Designing an antibody Fv against a Sulfuracidifex UPF0033 domain

The target here is a UPF0033 domain-containing protein from Sulfuracidifex, and the binder is an antibody Fv. Structures and outcomes alike were computed, and none has been checked at the bench. Binder residues carry the prefix H: or L:, and numbering runs straight along each chain rather than following an antibody scheme.

Target sequence: MRSEVNLVGLCCSVPQLIVYSKVKKMKDNDVLEVVVERGSSQEQDVVMVIKKFGIDLVYSDEGDLRRYVIELPKARPRGLP

Starting Fv, heavy then light chain: VH: QVQLVESGGGLIQPGGSLRLSCAASGFDVSNSHMSWVRQAPGKGLEWVSVITYRGSTNYADSVKGRFTISRDNSKNTLYLQMNSLRAEDTAVYYCARFTLALALFRYWGQGTLVTVSS VL: QSALTQPPSASGSPGQSVTISCTGTSSDFGGSNTVSWYQQHPGKAPKLMIYEVSRRLSGVPDRFSGSKSGNTASLTVSGLQAEDEADYYCSSGDSSRLYFVFGGGTKLTVL

Predicted complex (target, then binder):
Amino acid sequence: MRSEVNLVGLCCSVPQLIVYSKVKKMKDNDVLEVVVERGSSQEQDVVMVIKKFGIDLVYSDEGDLRRYVIELPKARPRGLP
Amino acid sequence: QVQLVESGGGLIQPGGSLRLSCAASGFDVSNSHMSWVRQAPGKGLEWVSVITYRGSTNYADSVKGRFTISRDNSKNTLYLQMNSLRAEDTAVYYCARFTLALALFRYWGQGTLVTVSS
Amino acid sequence: QSALTQPPSASGSPGQSVTISCTGTSSDFGGSNTVSWYQQHPGKAPKLMIYEVSRRLSGVPDRFSGSKSGNTASLTVSGLQAEDEADYYCSSGDSSRLYFVFGGGTKLTVL
């Protein structure tokens, strides 16, 4: 299943909670695309989640927007909750 | 930072065997899809083999039955066992981290040269 | 087993645009958008430039663009610069069959 979540315009803890919840529910062969504003706190939240799960960094820029493509090899995050 | 370092290349006679190694750092091989890609001198890239994080494998038809991809997760290392080597197997062998859903090779090592010659 | 077909060479003058084609069979591309493009300078490993037909990996100049029509993908390099002189490879694959293929490569010369 390929799905997209757009975090543009969201603030505070909401982007991190959305991405974390989505990634935690991913199954094998699922793909999640995450759209953020380049250099934003939303992007920082996405990067933090990506690193927590040990996911490969694949992303592209679309003007001021950045699209991360997430493929999760393993469901359980490494390290802290 | 992701780093891949291949080793084990060298000169071998036709019919011989050789095992290539790829030491990974900056990520866990056990939680990654990995691949071997080769390039004959002066020629183009040829996909050789893939192993998924669950351990499923496949091979190019040109090497199927002769080559075996494997990994040792405790050493964070990918392997390519090459048997029944032929002159046409002469190439630089690259280790790559593979993104399965996008069918792409994101990170590459420097390569190791295998020469199969009498 | 098949390989994707690319012209063996392409050339252009600085500032011009060059387009490199990549043609496969229907089984190589059949409804798939998993086309990637790699740049390789002499003595170096390949570097991913474009994935999923037209998405530029972050850090790749916007003068590199990709497109696809039917079973032919294209890489266009506009505003050609000396550092663009390299070999370029397309790739595609079928992740459900774990089967992947590269093009034969195109040597791009900047005149």

In the starting model, the heavy chain covered two patches of the target. H:Y53 and H:R54 met D28, with H:Y53 also against K74. The CDR-H3 loop lay over D56, V58, V69 and E71, where H:R97 formed a salt bridge with D56, and the backbones of H:L100 and H:A101 hydrogen-bonded to E71. The light chain sat over V58 to D61, with L:E52 and L:R55 in salt bridges with R2 and E33. Each design below combined several swaps and was compared with the parent sequence, meaning the best design up to that point.

1. This design combined H:Y53P, H:L102V and H:Y107F. In this variant, the interaction with the target was predicted to be weakened, so the parent sequence stayed. H:Y53 in CDR-H2 had hydrogen-bonded to D28 and rested on K74; H:L102 and H:Y107 in CDR-H3 had covered V69 and D56. The model settled on no reliable pose for the new trio. One plausible factor is that proline has no hydroxyl to replace tyrosine's polar contact.

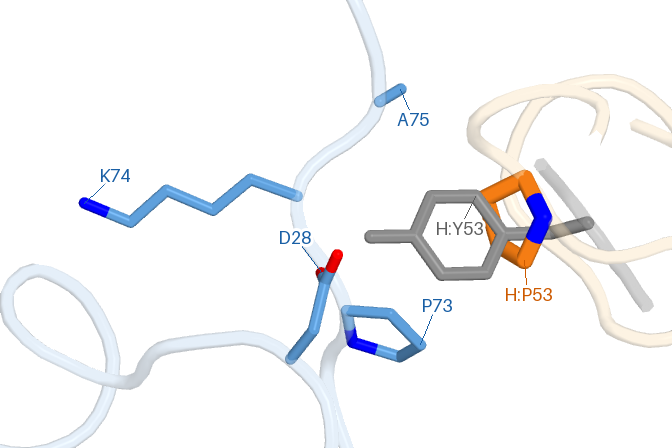
H:Y53P, with the old side chain gray, the new one orange and target residues D28, P73, K74 and A75 blue. Here and below, any dashes link polar atoms that lie close in one sampled model; a bond that most other predictions lack is treated as absent in the text.

2. Next came H:H33W, H:R106Y and L:L57H. For this binder, the combination was predicted to hinder binding, and the parent sequence was kept. H:R106 had hydrogen-bonded to the backbone of L57 and lain against V58, while H:H33 and L:L57 had only grazed E71 and Y59. The variant's placement was too uncertain to read new contacts, so the cause remains open.

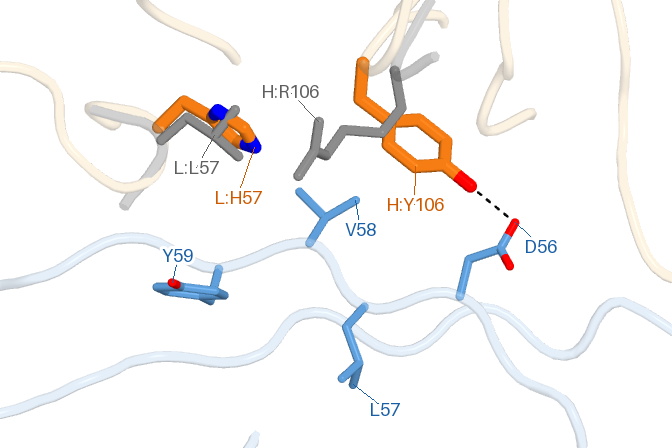
H:R106Y and L:L57H beside target residues D56, L57, V58 and Y59.

3. Here H:T99M in CDR-H3 was paired with L:S58G in CDR-L2. The pair of substitutions was predicted to enhance affinity for the target by a wide margin, and it became the new parent sequence. Threonine had hydrogen-bonded to D56; methionine gave that up but lay against D56, L57 and E71. Glycine lost the serine side chain's bonds to D61 and R66, yet kept the backbone pairing with Y59. Methionine's longer, greasier side chain may suit this surface, though the two swaps were not separated.

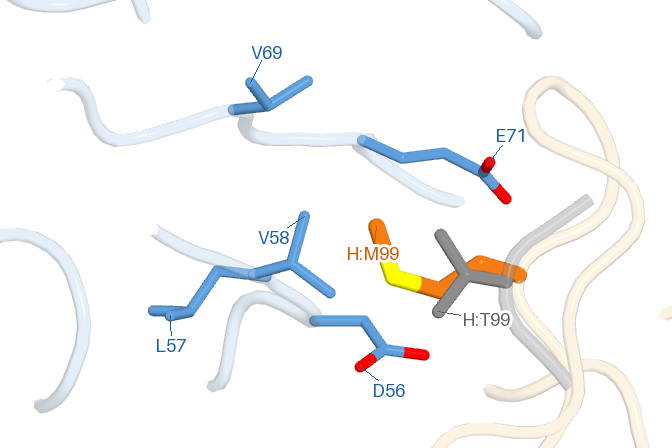
H:T99M beside target residues D56, L57, V58, V69 and E71.

4. The swaps were H:N31Y, H:R97Y and L:Y51D. Note re this trio: it was predicted to weaken affinity for the target greatly, and was dropped. H:R97 had held a salt bridge with D56, and L:Y51 had hydrogen-bonded to S60 while covering V58 and Y59. H:N31 had made only slight contact with P73 and R76. No dependable pose emerged, but tyrosine at H:97 cannot supply the positive charge that faced D56, which probably contributed.

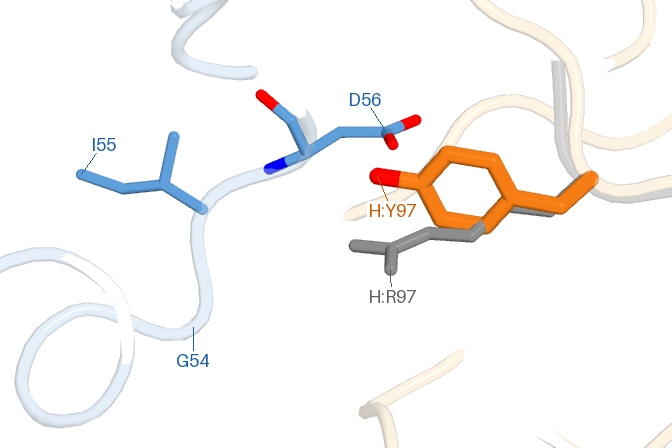
H:R97Y laid onto the earlier design's pose, beside target residues G54, I55 and D56.

5. This design carried H:H33Y in CDR-H1 and H:R106N in CDR-H3. In this variant, the interaction with the target was predicted to be preserved, and the parent sequence was not replaced. H:H33 had hydrogen-bonded to E71; tyrosine instead bonded to N29 and lay against E71 and P73. Asparagine at H:106 kept the bond to the L57 backbone and added one to D56. The extra contacts brought no predicted gain, and the model does not show why.

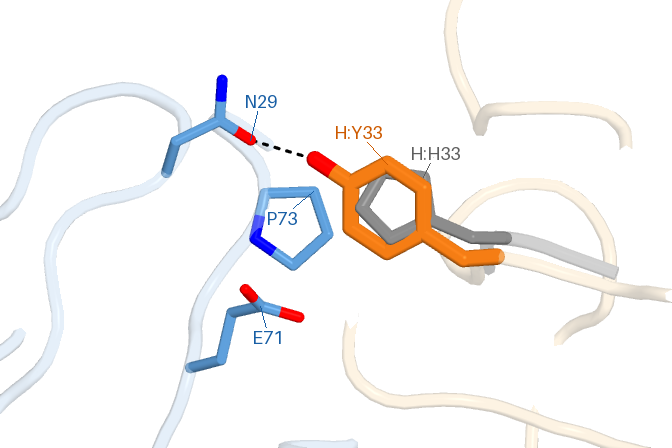
H:H33Y beside target residues N29, E71 and P73.

6. H:N31K was joined by H:R106E. For this binder, the pair was predicted to hinder binding, so it went no further. Lysine at H:31 reached K74 but sat near R76, another positive charge. Glutamate at H:106 lost arginine's bond to the L57 backbone and lay near the acidic D56. Like charges facing each other at both sites offer a likely explanation.

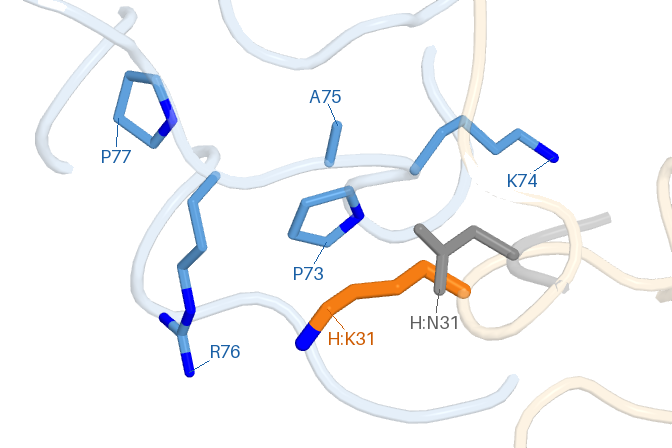
H:N31K beside target residues P73, K74, A75, R76 and P77.

7. The next set was H:Y53M, H:L104H and L:R55N. The three substitutions were predicted to reduce affinity for the target sharply, and the parent sequence remained. H:Y53 had bonded to D28 and the K74 backbone, H:L104 had covered V58, and L:R55 had paired with E33. The new pose was unreliable. Asparagine has no charge to match E33, a probable part of the loss.

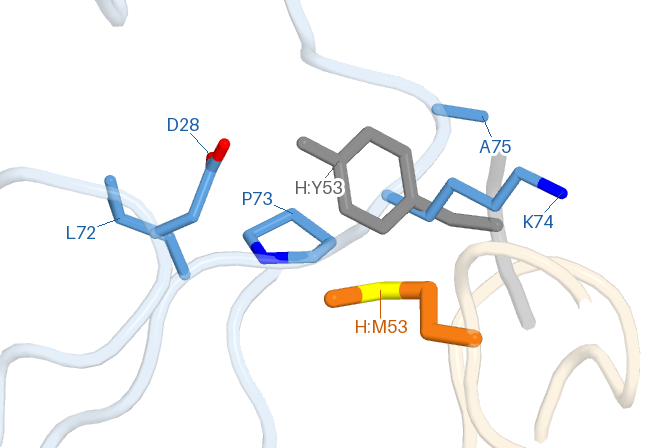
H:Y53M beside target residues D28, L72, P73, K74 and A75.

8. H:H33D, H:Y107L and L:G58D were tried together. Note re this set: it was predicted to weaken affinity for the target greatly, and was not carried forward. H:H33 had bonded to E71, H:Y107 had touched D56 lightly, and L:G58 had paired with the Y59 backbone. The modelled placement was not trustworthy, but aspartate at H:33 would bring a negative charge towards E71, which may have told against it.

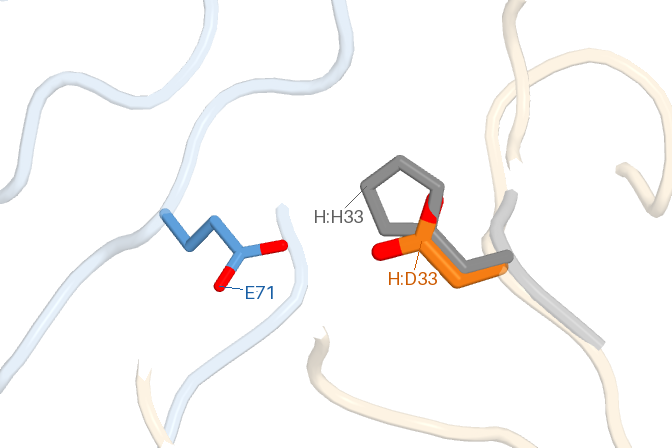
H:H33D laid onto the earlier design's pose, beside target residue E71.

9. Here the swaps were H:M99S, L:L57I and L:G58I. In this variant, the interaction with the target was predicted to be greatly weakened, leaving the parent sequence in place. H:M99 had covered D56, L57 and E71; L:L57 had lain on V58 beside the backbone pairing of L:G58 with Y59. The model gave no firm pose. Serine is too short and polar to replace methionine's broad contact, a reasonable partial explanation.

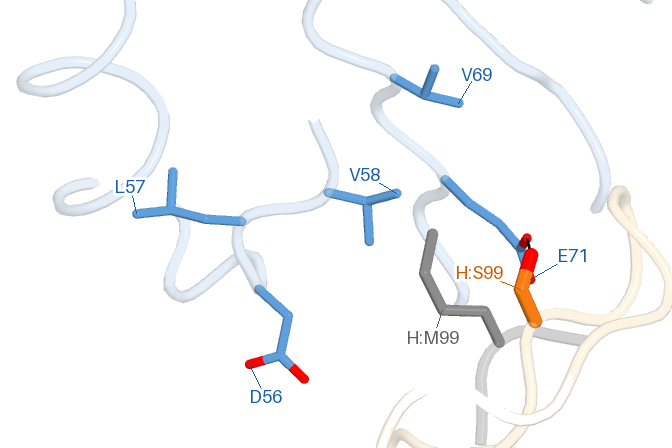
H:M99S beside target residues D56, L57, V58, V69 and E71.

10. H:A101V and H:R106A, both in CDR-H3, came next. For this binder, the pair was predicted to be binding-neutral, and the parent sequence was retained. Valine added contact with N29, V31 and E71 while its backbone kept the bond to E71. Alanine at H:106 touched D56 but lost arginine's bond to the L57 backbone. Gains and losses may simply have offset each other.

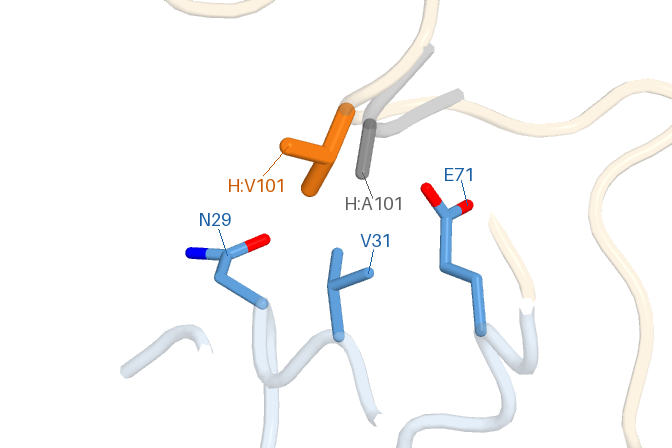
H:A101V beside target residues N29, V31 and E71.

11. This design brought together H:H33Y, H:A101M and L:Y51F. The three substitutions were predicted to enhance affinity for the target, and the design became the new parent sequence. Tyrosine at H:33 traded a bond to E71 for contact with P73. Methionine at H:101 covered N29, V31 and E71, its backbone bond intact. Phenylalanine at L:51 lost the bonds to S60 but spread over V58, Y59, S60 and V69. Added nonpolar contact probably helped, though no single swap can claim the credit.

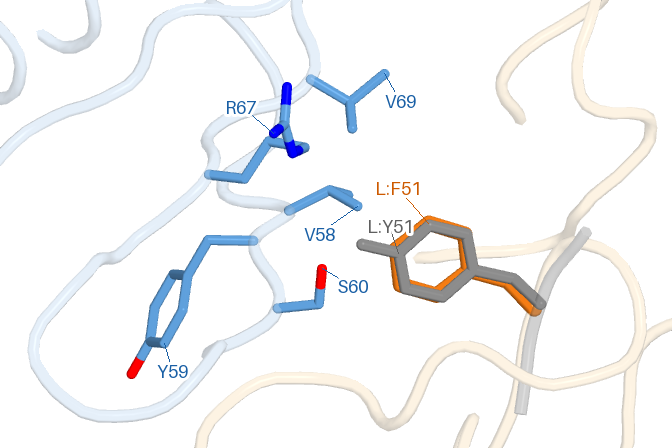
L:Y51F beside target residues V58, Y59, S60, R67 and V69.

12. The trio was H:N31K, H:Y53F and H:F98Y. Note re this trio: it was predicted to weaken affinity for the target greatly, and was set aside. H:N31 had lain on P73 and K74 and bonded to the K74 backbone; lysine barely reached P73. Phenylalanine at H:53 still covered P73 and K74 but, lacking a hydroxyl, lost the bond to D28, a likely contributor. H:98 had little contact either way.

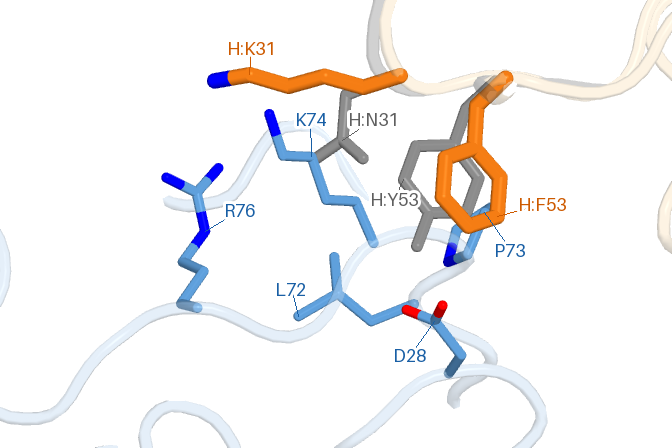
H:Y53F and H:N31K beside target residues D28, L72, P73, K74 and R76.

13. H:F27P, H:D28G and H:R106L were combined. In this variant, the interaction with the target was predicted to be preserved, and the parent sequence did not change. Leucine at H:106 kept contact with D56 and V58 without arginine's bond to the L57 backbone. H:D28G gave up a bond to the G79 backbone, and H:27 stayed at the margin. H:N31 also lost contacts, so the contacts alone do not explain the even result.

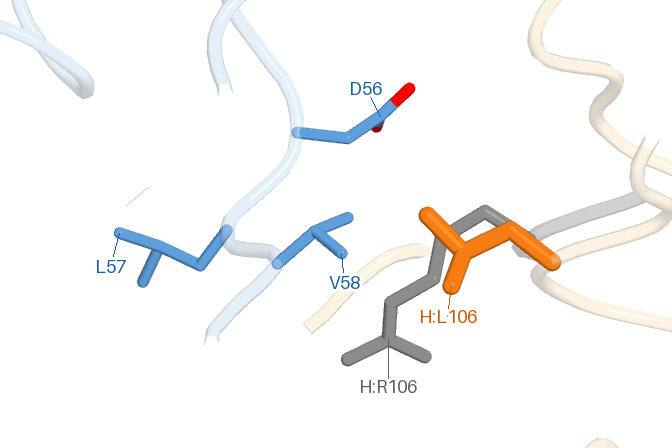
H:R106L beside target residues D56, L57 and V58.

14. Here H:N31I was combined with L:T34S and L:L57A. For this binder, the set was predicted to hinder binding severely, and the parent sequence stood. Isoleucine lost asparagine's bond to the K74 backbone and lay on A75 instead. L:34 made no steady contact before or after. Alanine at L:57 no longer covered V58, probably because it is shorter than leucine.

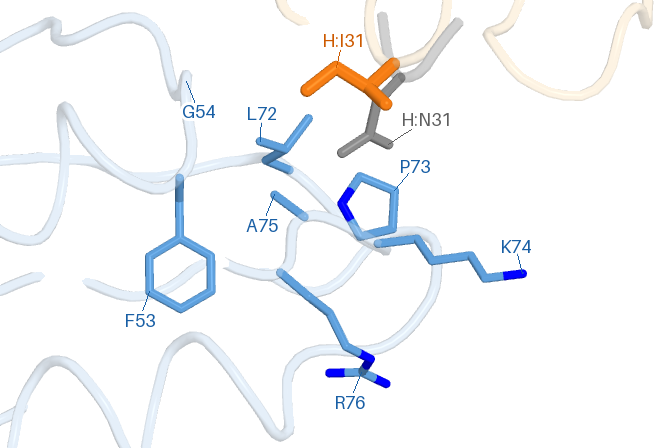
H:N31I beside target residues F53, G54, L72, P73, K74, A75 and R76.

15. Four swaps came together: H:Y53N, H:F98L, H:R106N and L:T34Y. The substitutions were predicted to enhance affinity for the target, and this became the new parent sequence. Asparagine at H:53 kept the bond to D28 and contact with P73 and K74, and added a bond to the K74 backbone. H:N31 now bonded to the A75 backbone. H:N106 touched only V58, while H:L98 and L:Y34 had slight contact. Asparagine's small polar side chain may suit H:53, but the swaps were not isolated.

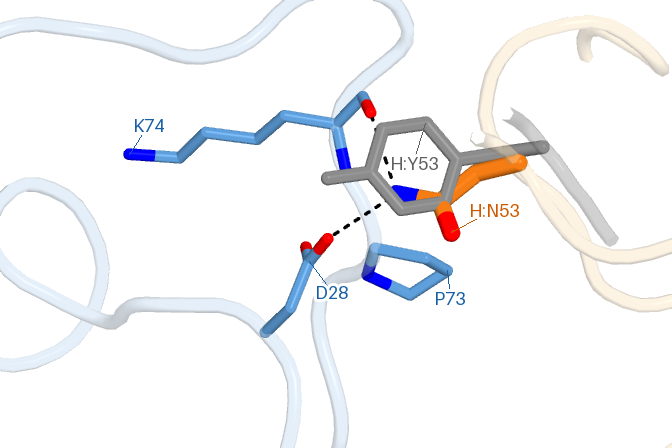
H:Y53N beside target residues D28, P73 and K74.

16. H:N31L was paired with L:F51V. Note re this pair: it was predicted to weaken affinity for the target, and was not adopted. Leucine covered K74 and A75 but lost the bond to the A75 backbone. Valine at L:51 only brushed V58, where phenylalanine had also covered Y59, S60 and V69. The smaller side chain's reduced reach is a likely factor.

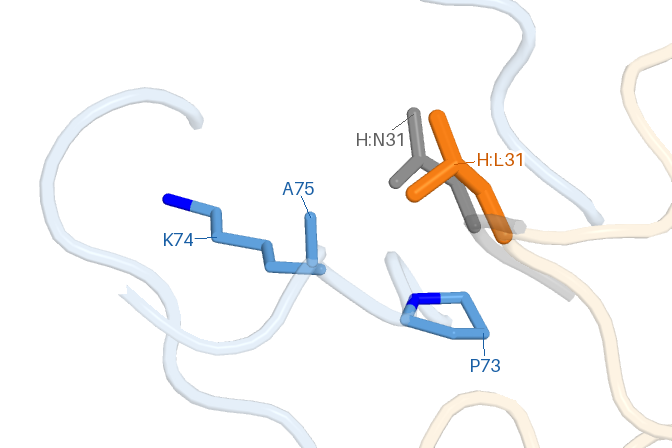
H:N31L beside target residues P73, K74 and A75.

17. The swaps were H:R54N, H:L102Y, L:F51H and L:L57V. In this variant, the interaction with the target was predicted to be greatly weakened, so the parent sequence held. Tyrosine at H:102 gained bonds to R2 and E33, and valine at L:57 still covered V58. However, histidine at L:51 kept only V58, and H:R54N lost the salt bridge with D28. Losing that charge pair probably mattered.

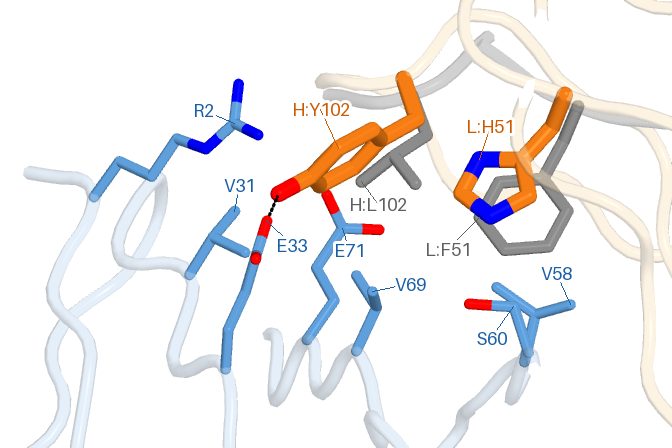
H:L102Y and L:F51H beside target residues R2, V31, E33, V58, S60, V69 and E71.

18. This design held H:Y33H, H:L102Y and L:R55H. For this binder, the trio was predicted to hinder binding severely, and it was rejected. Histidine at H:33 regained the bond to E71 but lost contact with P73. H:L102Y again bonded to E33. L:R55H gave up the salt bridge with E33 and touched only S60, a loss that may have outweighed the new bonds.

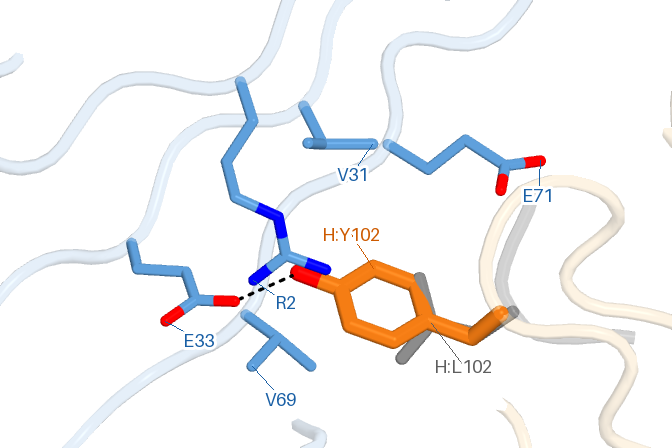
H:L102Y beside target residues R2, V31, E33, V69 and E71.

The best design overall was the one from paragraph 15, predicted to bind far better than the starting Fv.

Final Fv, heavy then light chain: VH: QVQLVESGGGLIQPGGSLRLSCAASGFDVSNSYMSWVRQAPGKGLEWVSVITNRGSTNYADSVKGRFTISRDNSKNTLYLQMNSLRAEDTAVYYCARLMLMLALFNYWGQGTLVTVSS VL: QSALTQPPSASGSPGQSVTISCTGTSSDFGGSNYVSWYQQHPGKAPKLMIFEVSRRLGGVPDRFSGSKSGNTASLTVSGLQAEDEADYYCSSGDSSRLYFVFGGGTKLTVL

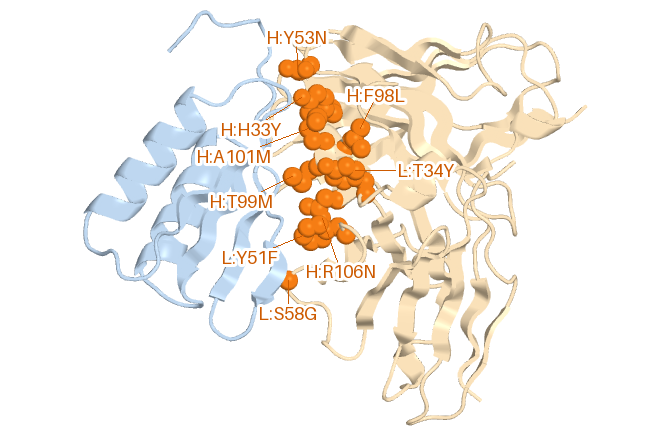
The whole final complex, with the target pale blue, the binder pale orange and the side chains that differ from the start shown as orange spheres.

What does this target want from a binder? Every design mixed swaps, so these lessons are leanings, not proofs. Around V31, V58 and V69, the predictions favor nonpolar side chains: methionine at H:99 and H:101, leucine at H:102 and L:57, and phenylalanine at L:51. Smaller or more polar replacements at H:99, L:51 and L:57 appeared only in weakened designs, as did both alternatives to H:L102.

The charged residues want partners. The predictions favor keeping H:R54 for D28, H:R97 for D56 and L:R55 for E33; L:E52, facing R2, was never varied. Near D28 and K74, they favor a polar side chain at H:53, with asparagine the best seen, and asparagine at H:31, where every replacement came in a weakened design. Tyrosine is favored at H:33, and glycine at L:58, beside Y59. H:106 is forgiving, but glutamate there, near D56, is best avoided, as is aspartate at H:33, near E71.